# Minibinder design against a PatA-like N-terminal domain

The binder covered a mostly helical surface of a bacterial PatA-like N-terminal domain-containing protein. This surface joined a helix near the start of the target sequence to a longer helical stretch near its end, with hydrophobic side chains in the middle and acidic ones around the edges. The binder, a 92-residue minibinder, met it mainly with its fourth and fifth helices. No experimental measurements were involved, and every structure and binding effect here was predicted by computation.

Target sequence: MNQFSAAEILQMSCLSQRSGRFTFKSSRGNSEIYLQHGSVRHAIYGSLEGEAAVAEIFRWRQGRFYFEEGIISQVQTVDRPWPHLLIDNLQKFDETLELAGG

Starting binder sequence: NLYAFAKYFANPKRREKMKKIAKKYPEFAKAIREILELGFEAAKKKKLSKEERKQYKKLKKKAYKAVKEADKDEEEAEILYTLWVFVRKLIN

Structure prediction before any mutation:
């Protein structure tokens, strides 16, 4: 079983100041997140992009992922510092789990 | 998890900044300690009781608030986020 957390994966890559493209593949679909020097620059999931796409990817708990170093986005649809971006999405995820469990 | 935490805090500059953050955000530091205590007790029982889950939810809100309040200092926010995610993972 390929369990993952987008929060942990992104945190590690942002901390390491990586540049490249994550591809995430799950039962909910495929998505991409682009990093540049540890900053999230762009994200795509279907018709969603930017922070909306990040928010959906944060809900994913199972699937596969891989990273292609050096592939950068020509556009920028995310411009918040990664800790602020990730904390907001992590809190929303926790709130969703609390509602489902309640 | 411990491996990622150890690697992140191997940097002495980050450890020094964490000490400053604990002083600046005493409610975050207190929440983290109480969450860790809950995790230790829950590990003995392999799950959280209903009362412990209620306390954990309350402590989580304090932790999230503290990380969001660090929005003016990117490195400070980075450290708070990293510590919180690590602790959150331990409680599972």
């Amino acid at each position: 079983m390929n369990q993952f957390s987008a929060a942990e994966i992104l945190q590690m890559s942002c901390l390491s100041q990586r540049s490249g493209r994550f591809t995430f593949k799950s039962s909910r679909g495929n998505s991409e997140i682009y990093l540049q020097h540890g900053s999230v620059r762009h994200a795509i999931y279907g018709s969603l992009e930017g922070e909306a796409a990040v928010a959906e990817i944060f809900r994913w708990r199972q699937g596969r992922f891989y990273f292609e170093e050096g592939i950068i986005s020509q556009v920028q649809t995310v411009d918040r510092p990664w800790p602020h971006l990730l904390i907001d999405n992590l809190q929303k995820f926790d709130e969703t789990l609390e509602l489902a469990g309640g | 998890n411990l491996y990622a935490f150890a690697k992140y805090f191997a940097n002495p500059k980050r450890r020094e900044k964490m000490k400053k953050i604990a002083k600046k955000y005493p409610e975050f530091a207190k929440a983290i300690r109480e969450i860790l205590e809950l995790g230790f007790e829950a590990a003995k029982k392999k799950k959280l009781s209903k009362e412990e889950r209620k306390q954990y939810k309350k402590l989580k809100k304090k932790a999230y608030k503290a990380v969001k309040e660090a929005d003016k200092d990117e490195e400070e926010a980075e450290i708070l986020y990293t510590l919180w995610v690590f602790v959150r993972k331990l409680i599972n």

Each mutant was built from, and compared with, the best design at that point, called the parent. All changes were made in the binder.

## The acidic edges

Consider p.Lys89Gln, which was predicted to leave binding about the same. In the parent, Lys89 on the binder's fifth helix lay against target Glu8 and formed a salt bridge with it. Glutamine kept the packing and replaced the salt bridge with a hydrogen bond. A neutral polar group seemed to serve as well as a positive charge here, and the starting design remained the parent.

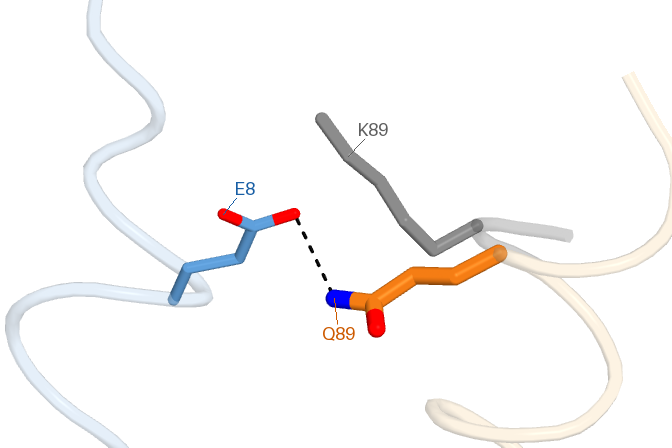
The p.Lys89Gln change beside target Glu8, with the old side chain in gray, the new one in orange and target residues in blue. Each close-up shows one of several predicted models, with close polar atoms joined by dashes; a bond that most other predictions lack is treated as absent in the text.

In the p.Lys60Phe/p.Arg88Ala mutant, the binder's modelled hold on the target was weaker. Lys60, on the fourth helix, had formed salt bridges with target Asp94 and Glu98. Arg88, on the fifth, had paired with Asp94 and rested against Leu90. The mutant could not be placed reliably on the target and was dropped. Removing both positive charges plausibly left this acidic edge without partners, although the cost could not be divided between the changes.

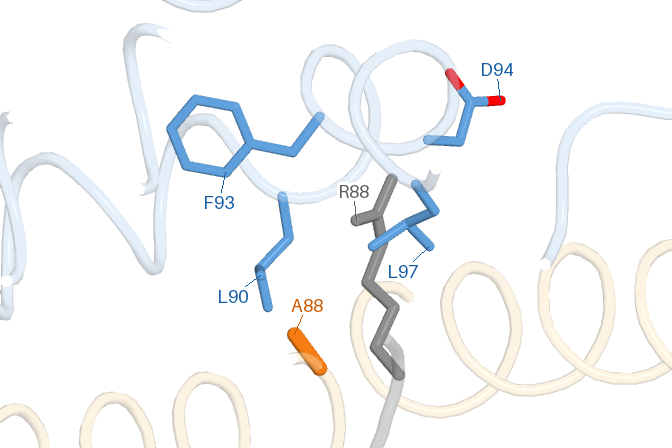
The p.Arg88Ala change with target Leu90, Phe93, Asp94 and Leu97.

## The patch at Leu15 and Trp82

When the binder carried p.Glu78Pro, it was predicted to bind less strongly. Glu78, on the fifth helix, had packed against target Leu15 and Trp82, a contact that the methylene groups of glutamate can make despite its charged tip. The proline mutant had no dependable bound model and was discarded. Proline has little reach and lacks the backbone amide hydrogen used in helical hydrogen bonding, so it may have disturbed both the contact and the helix.

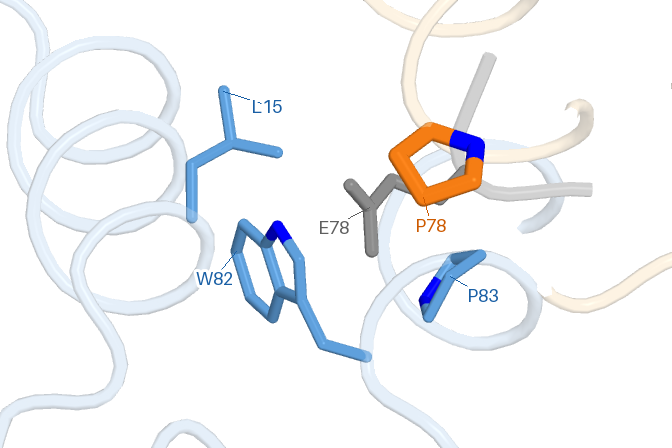
The p.Glu78Pro change with target Leu15, Trp82 and Pro83.

The next change, p.Glu78Tyr, worsened predicted binding. An aromatic ring can be a good partner for leucine and tryptophan, but the model gave no trustworthy arrangement in which it replaced the glutamate's contacts. The ring may have been too bulky or rigid for the space, and it was not kept.

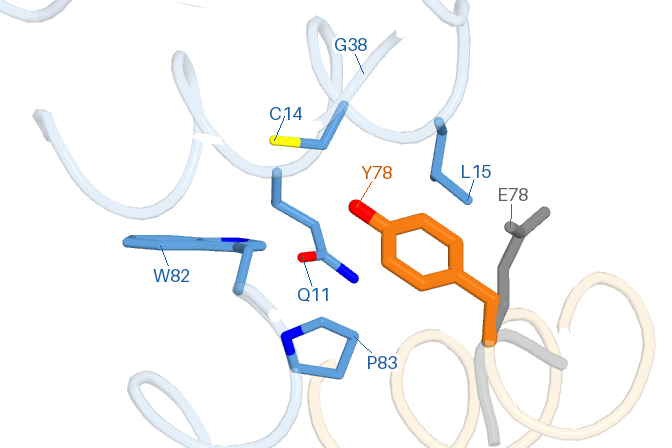
The p.Glu78Tyr change among target Gln11, Cys14, Leu15, Trp82 and Pro83.

In the p.Glu78Asp mutant, the computed hold on the target was weaker. Aspartate preserved the charge on a side chain one methylene shorter, yet the binder's placement became uncertain. Together with the proline and tyrosine results, this suggested that glutamate's length and flexibility suited the Leu15 and Trp82 patch, and perhaps that its preference for helices helped. The parent retained Glu78.

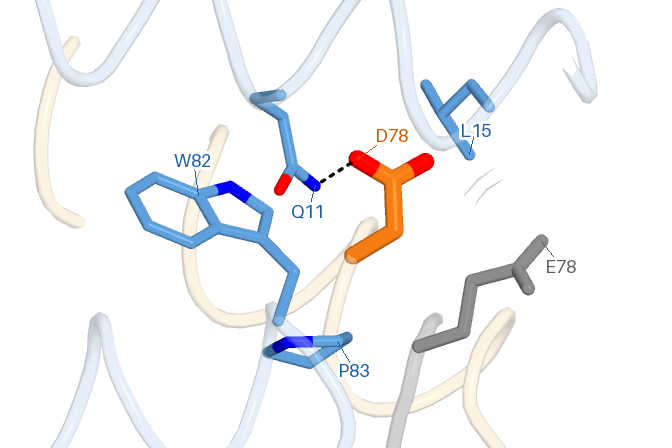
The p.Glu78Asp change with target Gln11, Leu15, Trp82 and Pro83.

## Behind the contact face

With p.Lys61Arg/p.Leu83Ala, the binder was predicted to bind far more strongly. Position 61 lay on the fourth helix and position 83 on the fifth, and neither made steady contact with the target before or after. The differences appeared elsewhere. Binder Phe5 now packed against target Met12, while binder Tyr81 gained a hydrogen bond to Gln11 and contact with Leu90. Binder Lys60 lost its salt bridge to Asp94.

The changes may have altered how the binder's helices settled together and faced the target, but neither was tried alone, so neither could take the credit. Both were carried into the new parent.

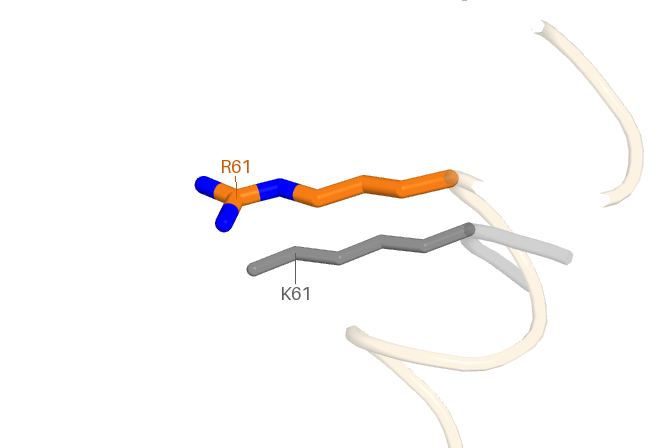
The p.Lys61Arg change, with no target residue near enough to be drawn.

## Around Gln11 and His84

Consider p.Tyr81Phe, which worsened modelled binding. Tyr81, on the fifth helix, had occupied the middle of the interface, lying against target Gln11, Trp82, Pro83, Leu86, Ile87 and Leu90 and hydrogen bonding to Gln11. Phenylalanine kept most of that packing but lost the hydrogen bond and the Pro83 contact. Binder Phe5 also came away from target Met12, and binder Tyr64 no longer packed on Asp94. The tyrosine hydroxyl probably helped to position the ring at the polar margin of this hydrophobic patch, and Tyr81 stayed.

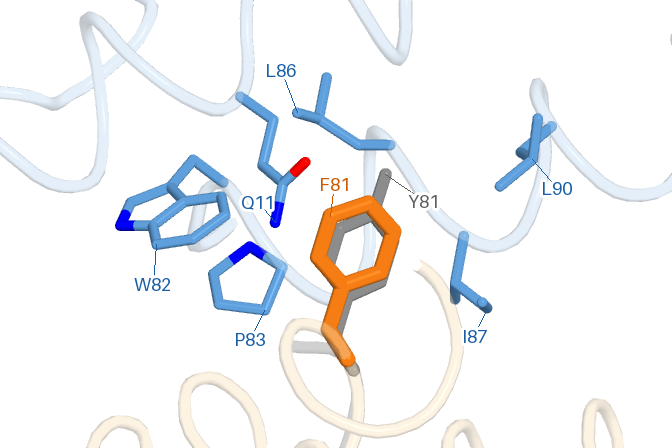
The p.Tyr81Phe change among target Gln11, Trp82, Pro83, Leu86, Ile87 and Leu90.

In the p.Ala70Ser mutant, the predicted hold on the target was stronger. Position 70 sat in the loop between the fourth and fifth helices, and both alanine and serine only grazed target His84. Binder Ala77 gained contact with target Pro83, while the binder's Phe5, Asp71 and Tyr81 lost contact with Met12, His84 and Leu90, respectively. These shifts did not clearly explain the gain, though a small polar residue is a reasonable fit for a loop beside histidine. This mutant became the parent.

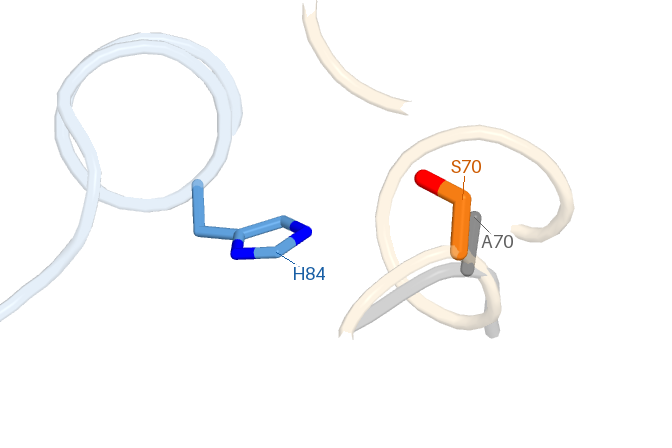
The p.Ala70Ser change beside target His84.

## From Glu98 to Asp88, and the binder's second helix

When the binder carried p.Lys57Arg/p.Lys60Glu, it was expected to bind far less strongly. Both lysines had faced target Glu98 from the fourth helix, Lys57 packing against it and Lys60 forming a salt bridge. The mutant had no reliable position on the target and was set aside. Arginine preserved the charge at 57, whereas glutamate reversed it at 60, so repulsion from the acidic edge was a plausible cause. The pairing left that unproven.

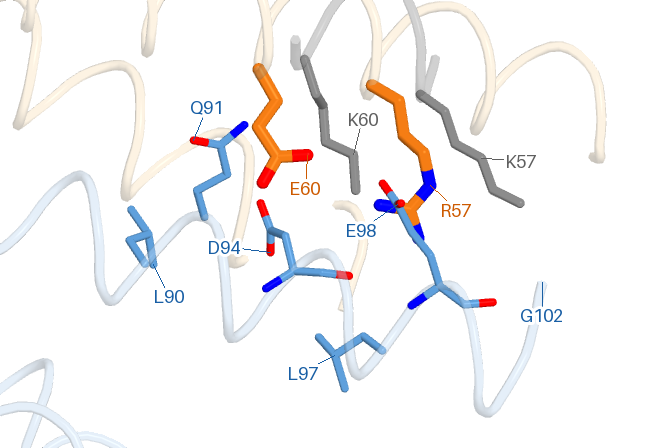
The p.Lys57Arg/p.Lys60Glu mutant laid onto the parent's pose, near target Gln91, Asp94, Leu97 and Glu98.

The p.Lys17Leu change worsened computed binding. Position 17, on the binder's second helix, had no steady contact with the target as either lysine or leucine, so the contacts offered no explanation. An indirect effect on the binder's fold was possible. The lysine was retained.

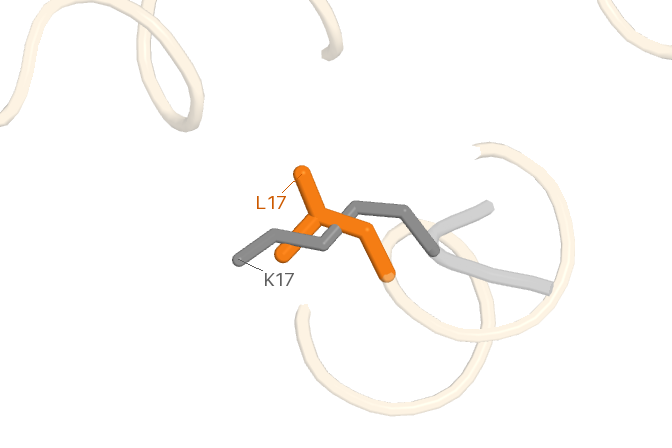
The p.Lys17Leu change, with no target residue within drawing distance.

In the p.Trp84Arg/p.Arg88Tyr mutant, the modelled hold on the target was much weaker. On the binder's fifth helix, Trp84 had lightly touched target Ile87, Leu90 and Asp94, while Arg88 had packed on Leu90 and formed a salt bridge with Asp94. No convincing complex emerged, and the mutant was dropped. It had introduced a charge near hydrophobic residues and removed an established partner of Asp94, either of which could have hurt. As in the earlier mutant lacking Arg88, a second change obscured the arginine's own contribution.

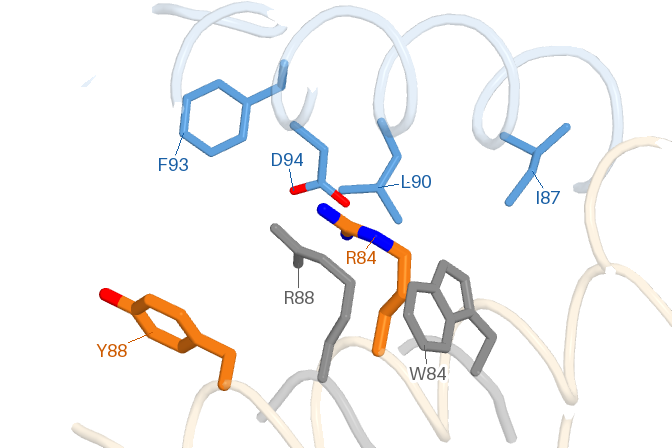
The p.Trp84Arg/p.Arg88Tyr mutant superimposed on the parent's pose, with target Ile87, Leu90, Phe93 and Asp94.

With p.Lys68Leu/p.Ser70Gly, the binder was predicted to bind far less strongly. Lys68, on the fourth helix, had formed a salt bridge with target Asp88 and a hydrogen bond with Gln91, and Ser70 had brushed His84. Leucine could supply neither polar interaction, and glycine may have loosened the loop. The mutant's binding arrangement was too uncertain to tell these possibilities apart, and neither change was kept.

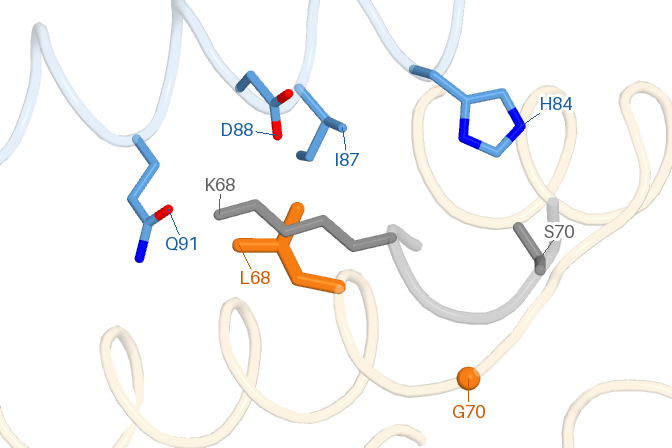
The p.Lys68Leu/p.Ser70Gly changes with target His84, Ile87, Asp88 and Gln91.

## Along Glu8 and Gln11

Consider p.Lys89Glu, which improved predicted binding. It replaced the salt bridge to target Glu8 with a like charge close by, ordinarily an unfavorable exchange. Elsewhere, binder Phe5 regained contact with target Met12 and binder Ser70 gained a backbone hydrogen bond with His84, while binder Tyr64 lost its hydrogen bond to the Leu90 backbone.

The local chemistry did not account for the improvement, which may have come from a small resettling of the interface. Along with the earlier glutamine result, it suggested that the salt bridge to Glu8 was dispensable. Glu89 entered the parent.

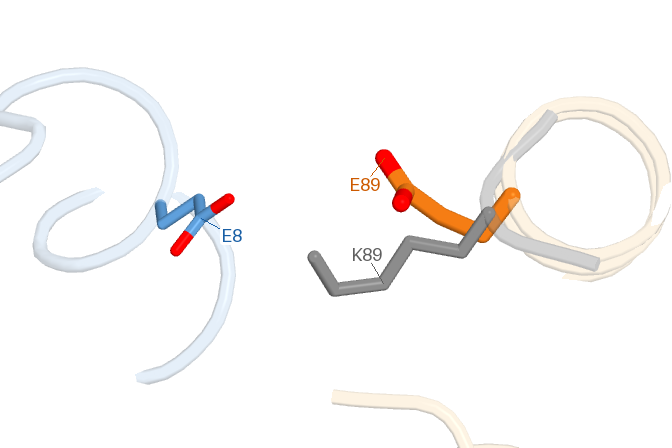
The p.Lys89Glu change beside target Glu8.

In the p.Tyr3Ala/p.Val85Met mutant, the computed hold on the target was much weaker. Position 3, on the first helix, had no steady target contact in either form. On the fifth helix, Val85 had only skimmed target Gln11 and Leu90, whereas methionine packed against both and reached Ala7 and Glu8. Binder Thr82 gained a hydrogen bond to Gln11 too.

However, binder Phe5 lost Met12, and binder Val67 and Ser70 lost their backbone hydrogen bonds with His84. The longer methionine may have shifted the binder, or removing Tyr3 may have unsettled its first helix. The parent stood.

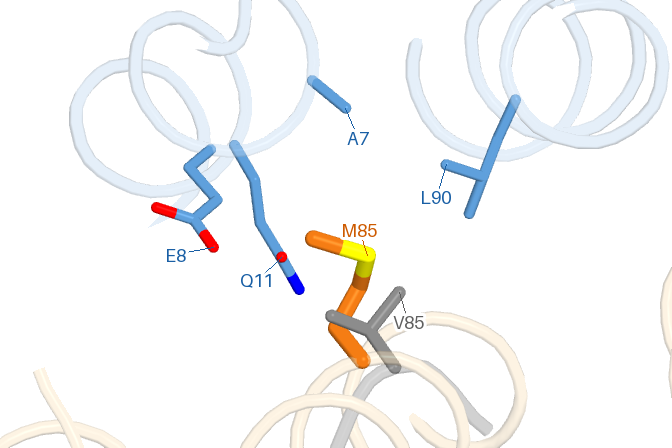
The p.Val85Met change with target Ala7, Glu8, Gln11 and Leu90.

When the binder carried p.Tyr81Phe/p.Val85Met, it was expected to bind less strongly. Phe81 preserved the tyrosine's packing but gave up its hydrogen bond to target Gln11. Met85 again reached Ala7, Glu8 and Gln11, and binder Thr82 again bonded to Gln11, while binder Lys68 lost its salt bridge to Asp88. Since p.Tyr81Phe alone had been unfavorable in an earlier parent, methionine could not be blamed separately, but its added contacts did not rescue the mutant. Neither change went forward.

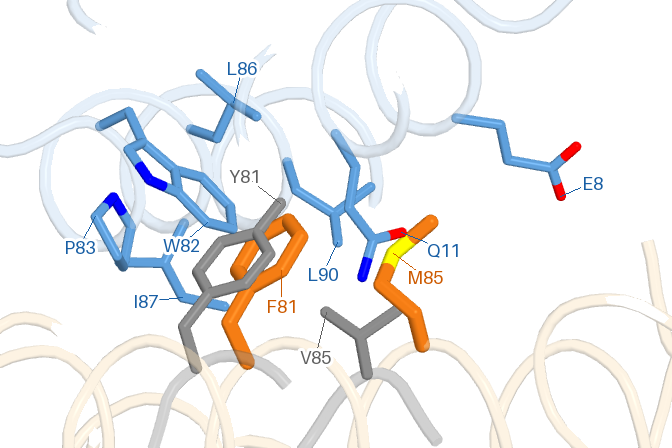
The p.Tyr81Phe/p.Val85Met changes among target Glu8, Gln11, Trp82, Pro83, Leu86, Ile87 and Leu90.

## Beside His84 and Gln17

The p.Ser70Met/p.Glu74His changes greatly worsened predicted binding. In this parent, binder Ser70 had made both backbone and side-chain hydrogen bonds with target His84, while Glu74, early in the fifth helix, had lightly touched Gln17 and Trp82. The mutant could not be positioned with confidence and was discarded. Methionine lacked serine's hydroxyl and may have crowded His84, but the histidine at 74 could also have contributed.

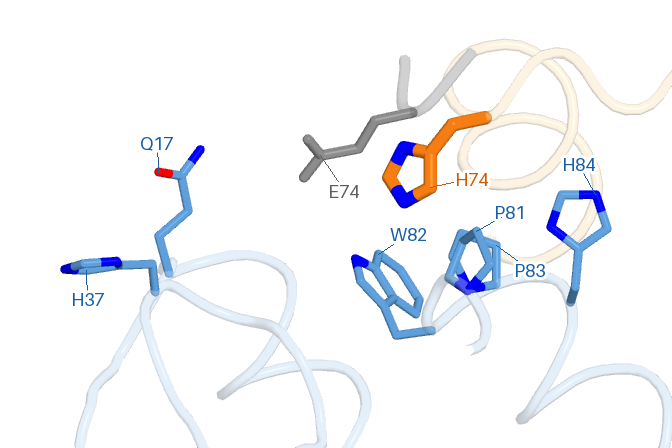
The p.Glu74His change near target Gln17, His37, Pro81, Trp82, Pro83 and His84.

## The resulting design

The best design carried p.Lys61Arg/p.Ala70Ser/p.Leu83Ala/p.Lys89Glu. Its interface was modelled with confidence, and its predicted binding was far better than that of the starting design.

Final binder sequence: NLYAFAKYFANPKRREKMKKIAKKYPEFAKAIREILELGFEAAKKKKLSKEERKQYKKLKRKAYKAVKESDKDEEEAEILYTAWVFVRELIN

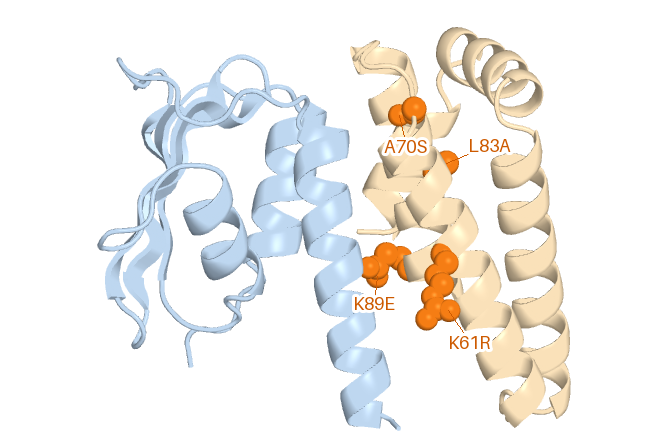
The whole final complex, with the target in pale blue, the binder in pale orange and side chains that differ from the start as orange spheres.

## What this target wants from a binder

The predictions favored an aromatic center with polar anchors. Binder Tyr81 covered target Trp82, Pro83, Leu86 and Ile87, and its hydroxyl, bonded to Gln11, appeared worth keeping. Binder Glu78 suited Leu15 and Trp82 better than any replacement tried. Binder Tyr64 lay across Ile87, Leu90, Gln91 and Asp94, while Phe5 and Tyr8 covered Met12 and Leu15, though these positions were never varied.

Along the long acidic edge, the models favored keeping positive side chains: binder Lys60 for target Glu98, Lys68 for Asp88 and Arg88 for Asp94. That evidence came entirely from paired changes. Target Glu8 needed no such partner, and glutamate was preferred to lysine at binder position 89. Beside His84, a small polar serine was favored at position 70, and away from the contact face, Arg61 and Ala83 were favored as a pair.

The predictions argued against stripping or reversing the charges facing the long acidic edge, removing the Tyr81 hydroxyl, or putting proline, tyrosine or aspartate at 78. They gave no support to methionine at 85 despite its extra contacts, and they cautioned against treating residues outside the interface, such as Lys17, as free to change.